Substitutions in a nanobody modelled against an Asp23/Gls24 family protein

Target, an Asp23/Gls24 family envelope stress response protein from Actinomycetes (possibly one domain of it): MSTPDAVAIERAVRAVPGVGAMHAGPHGTASSFTADGRIWGVRIAPDAIDIHVTSYPGLDLQALGKAVRAAVLAVAGDYAGKVRVHIEDLVEPDDLASDAGQPSPGRTS

Starting nanobody: QVQLVESGGALVQPGGSLRLSCAASGFWKDITLVRWYRQAPGKEREWVAGMSLGIPITSYEDSVKGRFTISRDDARNTVYLQMNSLKPEDTAVYYCNVLGDEFYWGQGTQVTVSS

Co-folded model of the target and the binder:
């Protein structure tokens, strides 16, 4: 019974079409710490993994949430708790392209 | 209702190979995730491999990486676990687990690796 790999989870989530970016949650606290630094938008607790993302506009958000949940569970190993997906905002692709100069969850390590 | 049937479990020698099948009856297109678990005698059930079905994201437990491969055949509503280079430690009942509207479990198939 091992703790889920937050890095693998973040990578799986970002691979889902329609996921814009990882999001720090409504209070800025949704993250995990790993040996390689902080992973935003992934919070792992014994009872739940909470995923916080933005979405591109015009998508079926229920379908996106189901796809993200499936991607998390595909890499979560023995984790037995719930997976909850929070779509925090809709973000245009141009806004994501401008994030290149902004601090990211891995930057401080 | 989704009904799952595992098959392909057998007795094999160390170093051998087996291919497990998990066939789903019912609506295959609503399934988004397939996972394989195993349970050895006296141990808790443990995760072995997972695959999301939309974007094909796969992952494997460390001790099986490079030896086991999960795959699917949509035409046959079947998921496979190819197990190569089998070791005595791989002896277990293997279960498939799918996520549709809820999680569904198969009844298991016995794999025994022994000389």
């Amino acid at each position: 019974m091992s703790t889920p790999d937050a890095v693998a989870i973040e990578r799986a989530v970002r691979a889902v079409p329609g996921v814009g970016a990882m999001h720090a949650g409504p209070h800025g606290t949704a993250s995990s710490f790993t040996a390689d630094g902080r992973i935003w938008g992934v919070r792992i607790a014994p009872d739940a993994i909470d995923i916080h993302v933005t979405s591109y506009p015009g998508l079926d958000l229920q379908a996106l949430g189901k796809a993200v949940r499936a991607a998390v569970l595909a890499v979560a190993g023995d984790y037995a708790g719930k997976v909850r997906v929070h779509i925090e905002d809709l973000v245009e692709p141009d806004d994501l392209a401008s994030d290149a100069g902004q601090p990211s969850p891995g930057r401080t390590s | 209702q989704v009904q799952l049937v595992e098959s392909g479990g057998a007795l094999v020698q160390p170093g051998g190979s087996l291919r497990l099948s998990c066939a789903a009856s019912g609506f295959w297109k609503d399934i988004t995730l397939v996972r394989w678990y195993r349970q050895a005698p006296g141990k808790e059930r443990e995760w072995v491999a997972g695959m999301s079905l939309g974007i094909p994201i796969t992952s494997y437990e460390d001790s099986v990486k490079g030896r086991f491969t999960i795959s699917r055949d949509d035409a046959r509503n079947t998921v496979y676990l190819q197990m190569n280079s089998l070791k005595p430690e791989d002896t277990a009942v293997y279960y498939c687990n799918v996520l549709g509207d809820e999680f569904y479990w198969g009844q298991g198939t016995q794999v025994t690796v022994s000389s």

The site comprised target A12, A15, R69, A70, A71, L73, A74 and V75 in helices, and V16, P17, G77 and D78 in loops. All structures and outcomes here were computed, so every statement about binding is a prediction and none is a measurement. Numbering runs sequentially along each chain and follows no antibody scheme.

At the start, the binder's CDR1 laid L33 against target L73 and A74. In CDR2, S52 met target A70, I55 target V16 and P17, I57 target A12, and S59 target V75. From CDR3, L99 reached target R69 and F103 target L73. Framework W47 rested on target G77 and D78, with a backbone hydrogen bond to the latter. Each mutant was made from the incumbent, the best design so far, and compared with it.

S52A was expected to help. The CDR2 serine had sat against target A70, whereas the alanine lightly brushed A70, A71 and A74. These target alanines have no side-chain partner for a hydroxyl, so a small nonpolar group probably suited them better. The mutant became the incumbent.

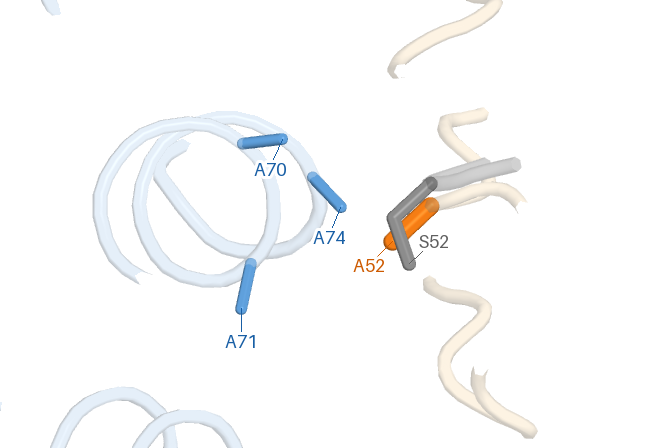
S52A beside target A70, A71 and A74, with the old side chain in gray, the new one in orange and target residues in blue. Throughout, dashed lines are the polar contacts of just the one model drawn; the description keeps to bonds found in a majority of the models.

With L33Y, the modelled interface deteriorated sharply. The CDR1 leucine had made hydrophobic contact with target L73 and A74, and the tyrosine mutant could not be placed with confidence. A longer, rigid ring with a polar tip may not have fitted against that helix.

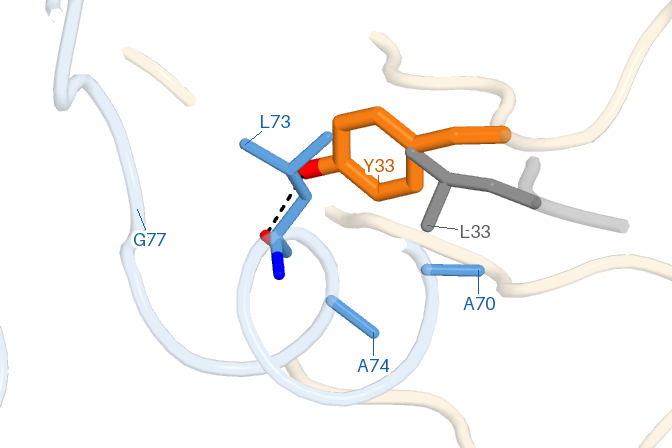
L33Y with target A70, L73, A74 and G77.

M51V/A52M, both in CDR2, was expected to hurt badly. Binder M51 had only grazed target A74, and A52 had lain lightly against the target's alanines. No reliable pose emerged. Methionine might have overfilled the space at 52, but the valine, branched next to the backbone, could also have disturbed the loop.

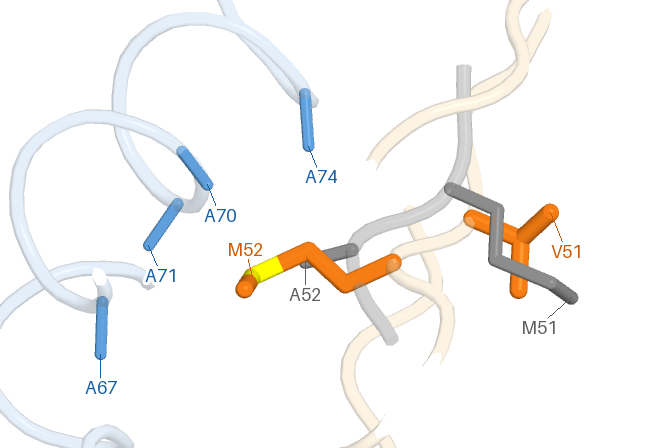
M51V/A52M near target A67, A70, A71 and A74.

T32R made the modelled interface much worse. This CDR1 threonine had been at the fringe of target A70, and with arginine the docking became uncertain. A long cation may have been unwelcome near target K66, although the original contact was too slight to explain much.

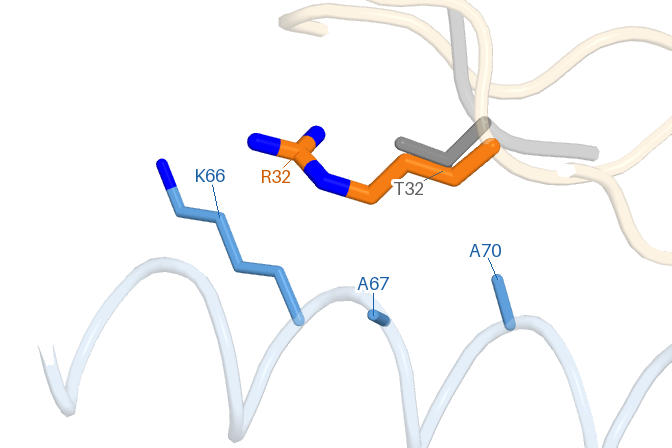
T32R laid onto the earlier design's pose, with target K66, A67 and A70.

R35K/G50D also brought a steep deterioration in the modelled interface. Binder R35 in CDR1 had just reached target L73, and G50 in CDR2 target A74. The mutant had no dependable pose. Lysine kept the charge at 35, while aspartate added bulk and charge beside a nonpolar surface, but their effects could not be separated.

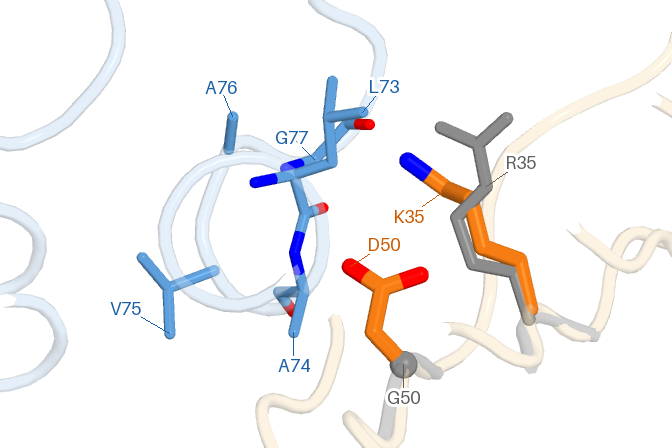
R35K/G50D laid onto the earlier design's pose, alongside target L73 to G77.

G50Q was expected to hurt severely. The glycine's faint contact with target A74 gave way to a complex that could not be modelled confidently. Glutamine is neutral, so charge was not needed to upset this position. There may simply have been no room for a side chain.

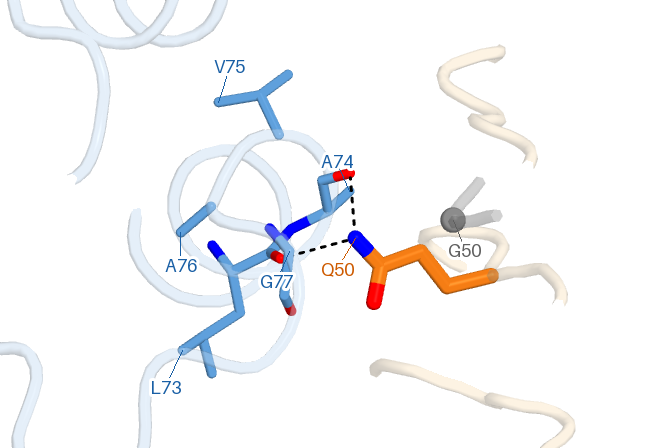
G50Q facing target L73, A74, V75, A76 and G77.

Under I57N, the modelled interface deteriorated greatly. The CDR2 isoleucine had leaned on target A12, and asparagine left no trustworthy pose. Exchanging hydrocarbon for an amide probably cost a hydrophobic contact while placing polar atoms where they had few partners.

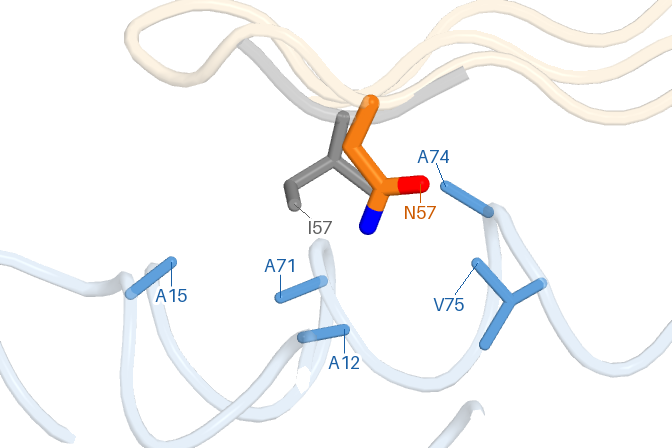
I57N among target A12, A15, A71, A74 and V75.

G50P was expected to do considerable harm. Where glycine had skimmed target A74, proline gave no convincing complex. Even a compact nonpolar residue was thus poorly tolerated, perhaps because its ring both occupied space and constrained the backbone.

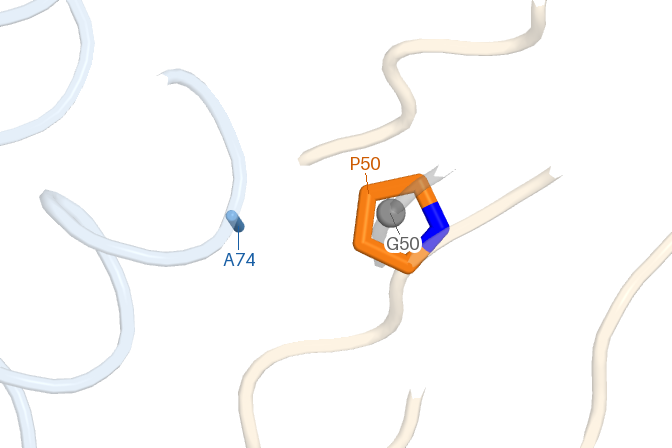
G50P opposite target A74.

With I57V/S59D, the modelled interface improved. Binder V57 kept the isoleucine's contact with target A12 using one carbon fewer. Binder D59 stayed against target V75 but lacked the hydrogen bond that S59 had made, in the incumbent, to the backbone of target A74. The contacts did not explain the gain, and neither CDR2 substitution could be credited alone. Both were carried forward in the new incumbent.

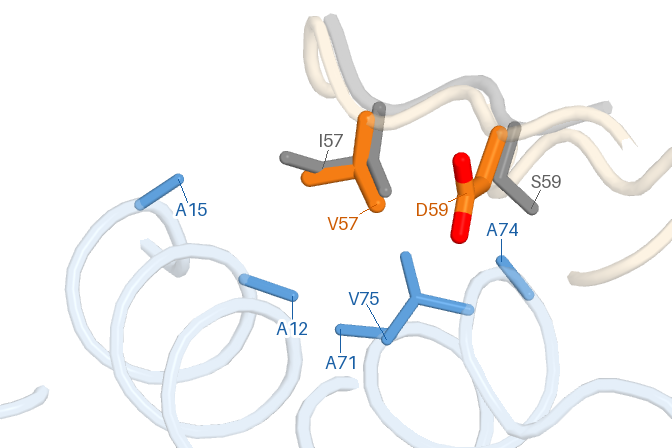
I57V/S59D with target A12, A15, A71, A74 and V75.

T32G/D59S was expected to hurt. Glycine at binder 32 grazed target A70 as threonine had. The restored serine kept the contact with target V75 and regained the hydrogen bond to the A74 backbone, and binder I55 picked up target A15. These extra contacts did not account for a loss. Glycine might have loosened CDR1, but the pairing left that open, and the incumbent stayed.

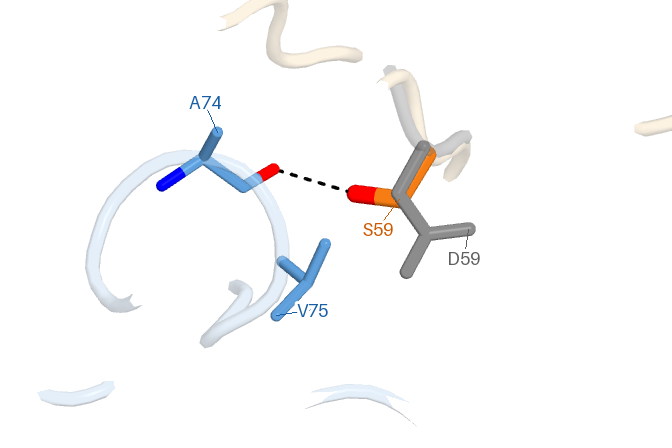
The D59S substitution beside target A74 and V75.

T32W/L33I caused a large deterioration in the modelled interface. In CDR1, the threonine had lightly touched target A70 and the leucine had covered target L73 and A74. The mutant could not be docked reliably. The bulky indole, the altered branching at 33, or both could have been responsible.

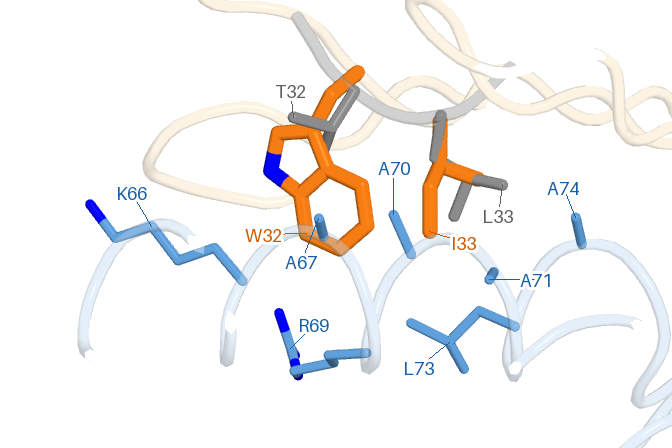
T32W/L33I laid onto the earlier design's pose, with target K66, R69, A70, L73 and A74 among the residues drawn.

G50W was expected to hurt a great deal. With the largest side chain replacing glycine next to target A74, no credible pose remained. Together with the glutamine, proline and aspartate mutants, this suggested that the position served by letting the target helix come close.

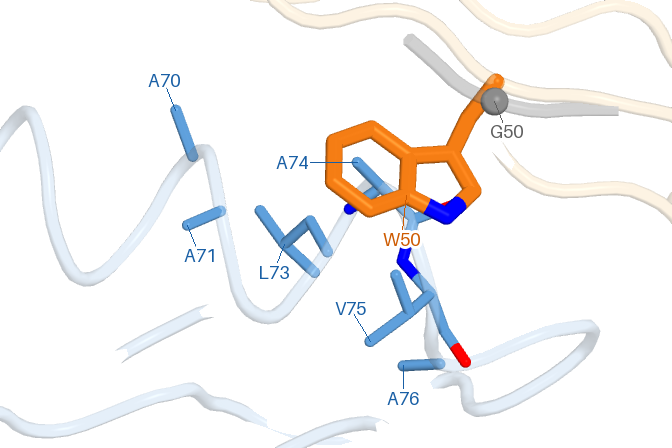
G50W laid onto the earlier design's pose, with target A70, A71 and L73 to A76.

I55A improved the modelled interface. The CDR2 isoleucine had touched target V16 and P17, and the alanine kept only V16. Elsewhere, binder P56 gained target A15 and binder L33 gained target A70. Trimming the side chain may have let the nanobody settle more snugly against both helices. This mutant took over as the incumbent.

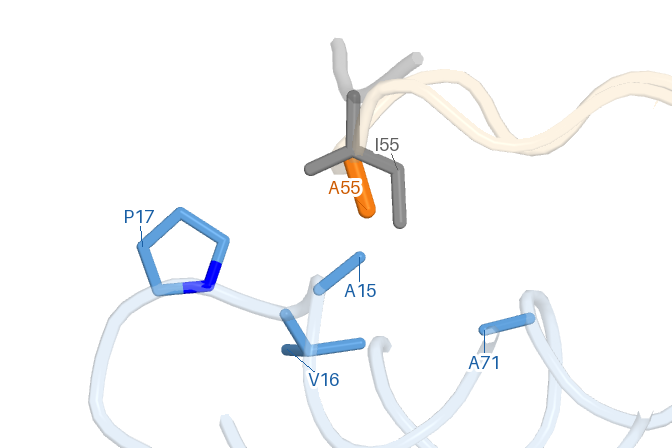
I55A near target A15, V16, P17 and A71.

L33I by itself was expected to hurt substantially. The isoleucine met target A70, L73 and A74, just as the leucine had, so the identity of the partners did not explain the loss. Moving the branch closer to the backbone may have spoiled the fit. As with tyrosine, shape appeared to matter more than general hydrophobicity.

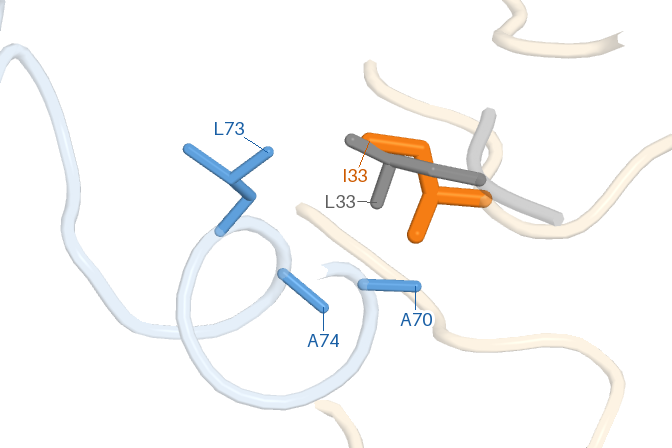
L33I against target A70, L73 and A74.

T32R was tried again on this incumbent, and the modelled interface deteriorated drastically. The threonine's marginal contact with target A70 again gave way to an uncertain pose. The intervening CDR2 changes had not made arginine acceptable here.

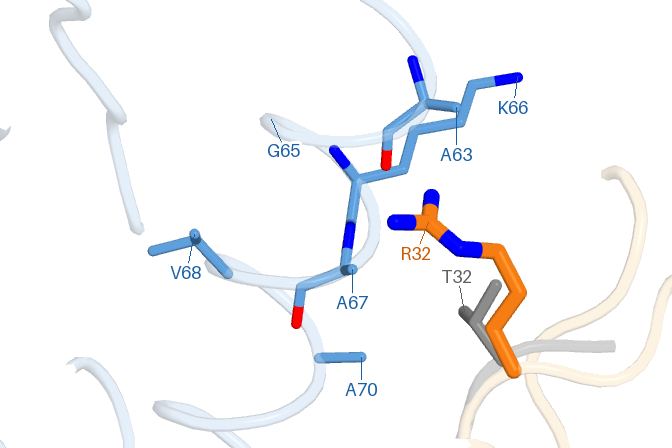
T32R laid onto the earlier design's pose, with target A63, K66, A67 and A70 among the residues drawn.

D59S alone left the modelled interface essentially unchanged. Both residues lay against target V75, and this time the serine made no hydrogen bond to target A74. The charge therefore seemed dispensable. That pointed toward I57V as the source of the gain in I57V/S59D, and toward T32G as the source of the loss in T32G/D59S, though the background had since changed. The incumbent kept D59.

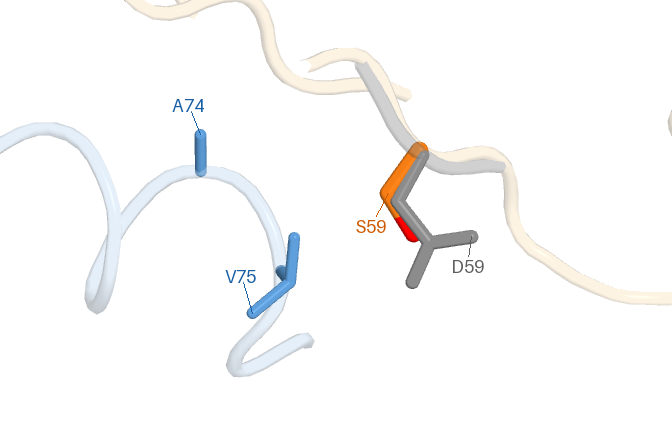
D59S next to target A74 and V75.

A55W/V57W was expected to be very damaging. Binder A55 had rested on target V16, and V57 by now touched both target A12 and A71. With two tryptophans, the model found no secure placement. The rings probably crowded CDR2 away from the target, though either might have sufficed.

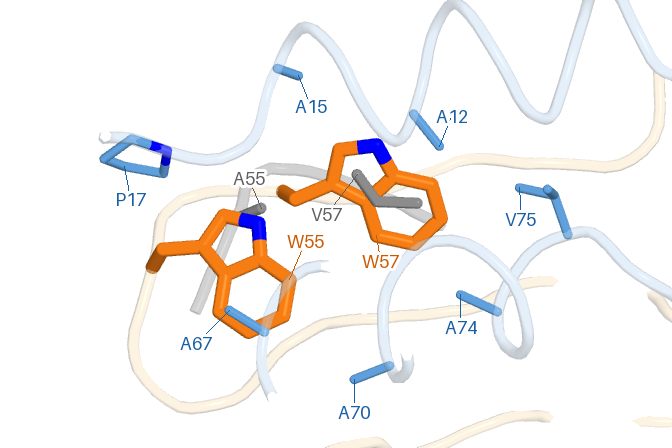
A55W/V57W with target A12, A15, P17, A70, A74 and V75 among the residues drawn.

For A55E, the modelled interface deteriorated markedly. The glutamate touched target P17 instead of V16, and binder P56 lost target A15. A longer, charged side chain beside this nonpolar loop plausibly undid the close approach that alanine had allowed.

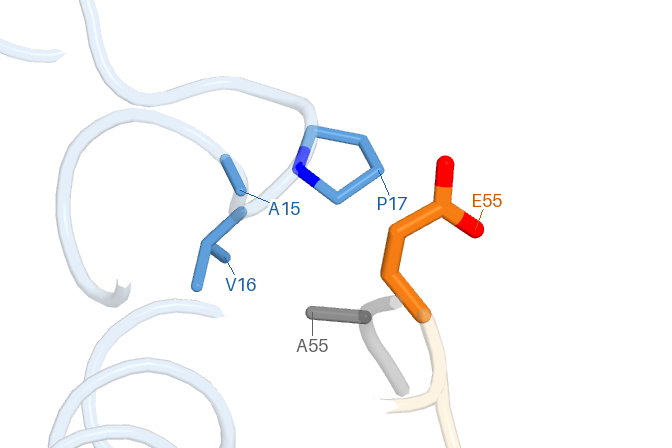
A55E beside target A15, V16 and P17.

L99M was expected to make little difference. The CDR3 leucine had by then only skimmed target R69 and L73, while methionine made fuller contact with target A70 and L73. The closer contact brought no predicted benefit, suggesting a tolerant edge of the interface, and the incumbent kept L99.

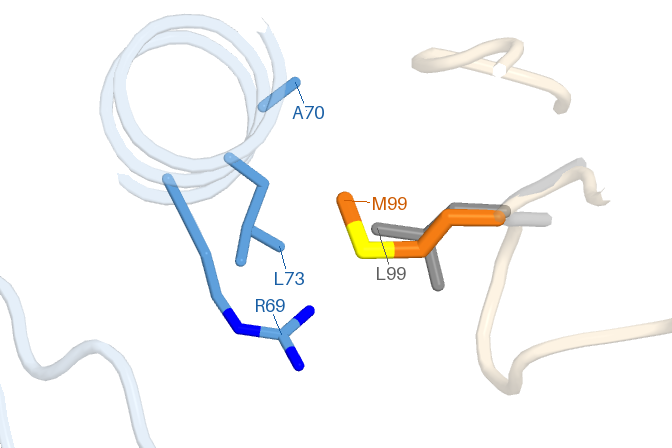
L99M with target R69, A70 and L73.

The best design overall was S52A/I55A/I57V/S59D, with all four substitutions in CDR2. Its modelled interface was much improved over the start, although the prediction was only moderately confident.

Final nanobody: QVQLVESGGALVQPGGSLRLSCAASGFWKDITLVRWYRQAPGKEREWVAGMALGAPVTDYEDSVKGRFTISRDDARNTVYLQMNSLKPEDTAVYYCNVLGDEFYWGQGTQVTVSS

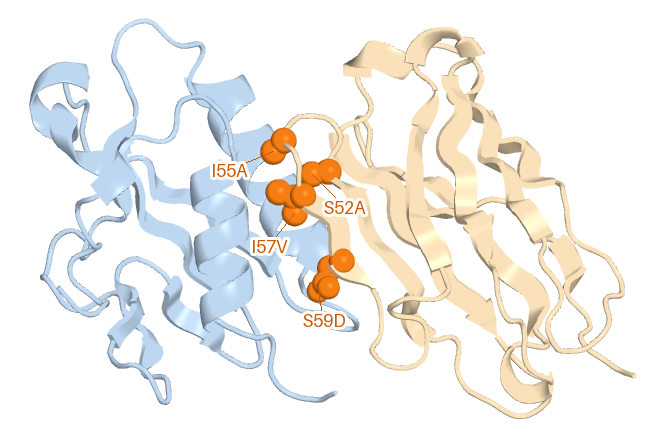
The whole final complex, with the target in pale blue, the binder in pale orange and the side chains that differ from the start as orange spheres.

Against this alanine-rich surface, the predictions favored a close fit made with modest nonpolar side chains. In CDR2, that meant alanine at 52 against target A71, alanine at 55 against target V16, P56 against target A15, and valine at 57 against target A12 and A71. In CDR1, leucine at 33 was preferred over both isoleucine and tyrosine for covering target A70, L73 and A74. Framework W47 kept its contact with target G77 and D78 and its backbone hydrogen bond, though neither it nor P56 was varied. Binder 59, against target V75, accepted aspartate or serine, and binder 99 accepted leucine or methionine.

The predictions also favored keeping binder G50 and T32, despite their faint contacts. They disfavored every side chain tried at 50, arginine at 32, glutamate at 55 and asparagine at 57. Mutants that put bulky residues at 32, 52, 55 or 57 alongside another substitution also fared poorly in the models, consistent with a site that leaves little spare room.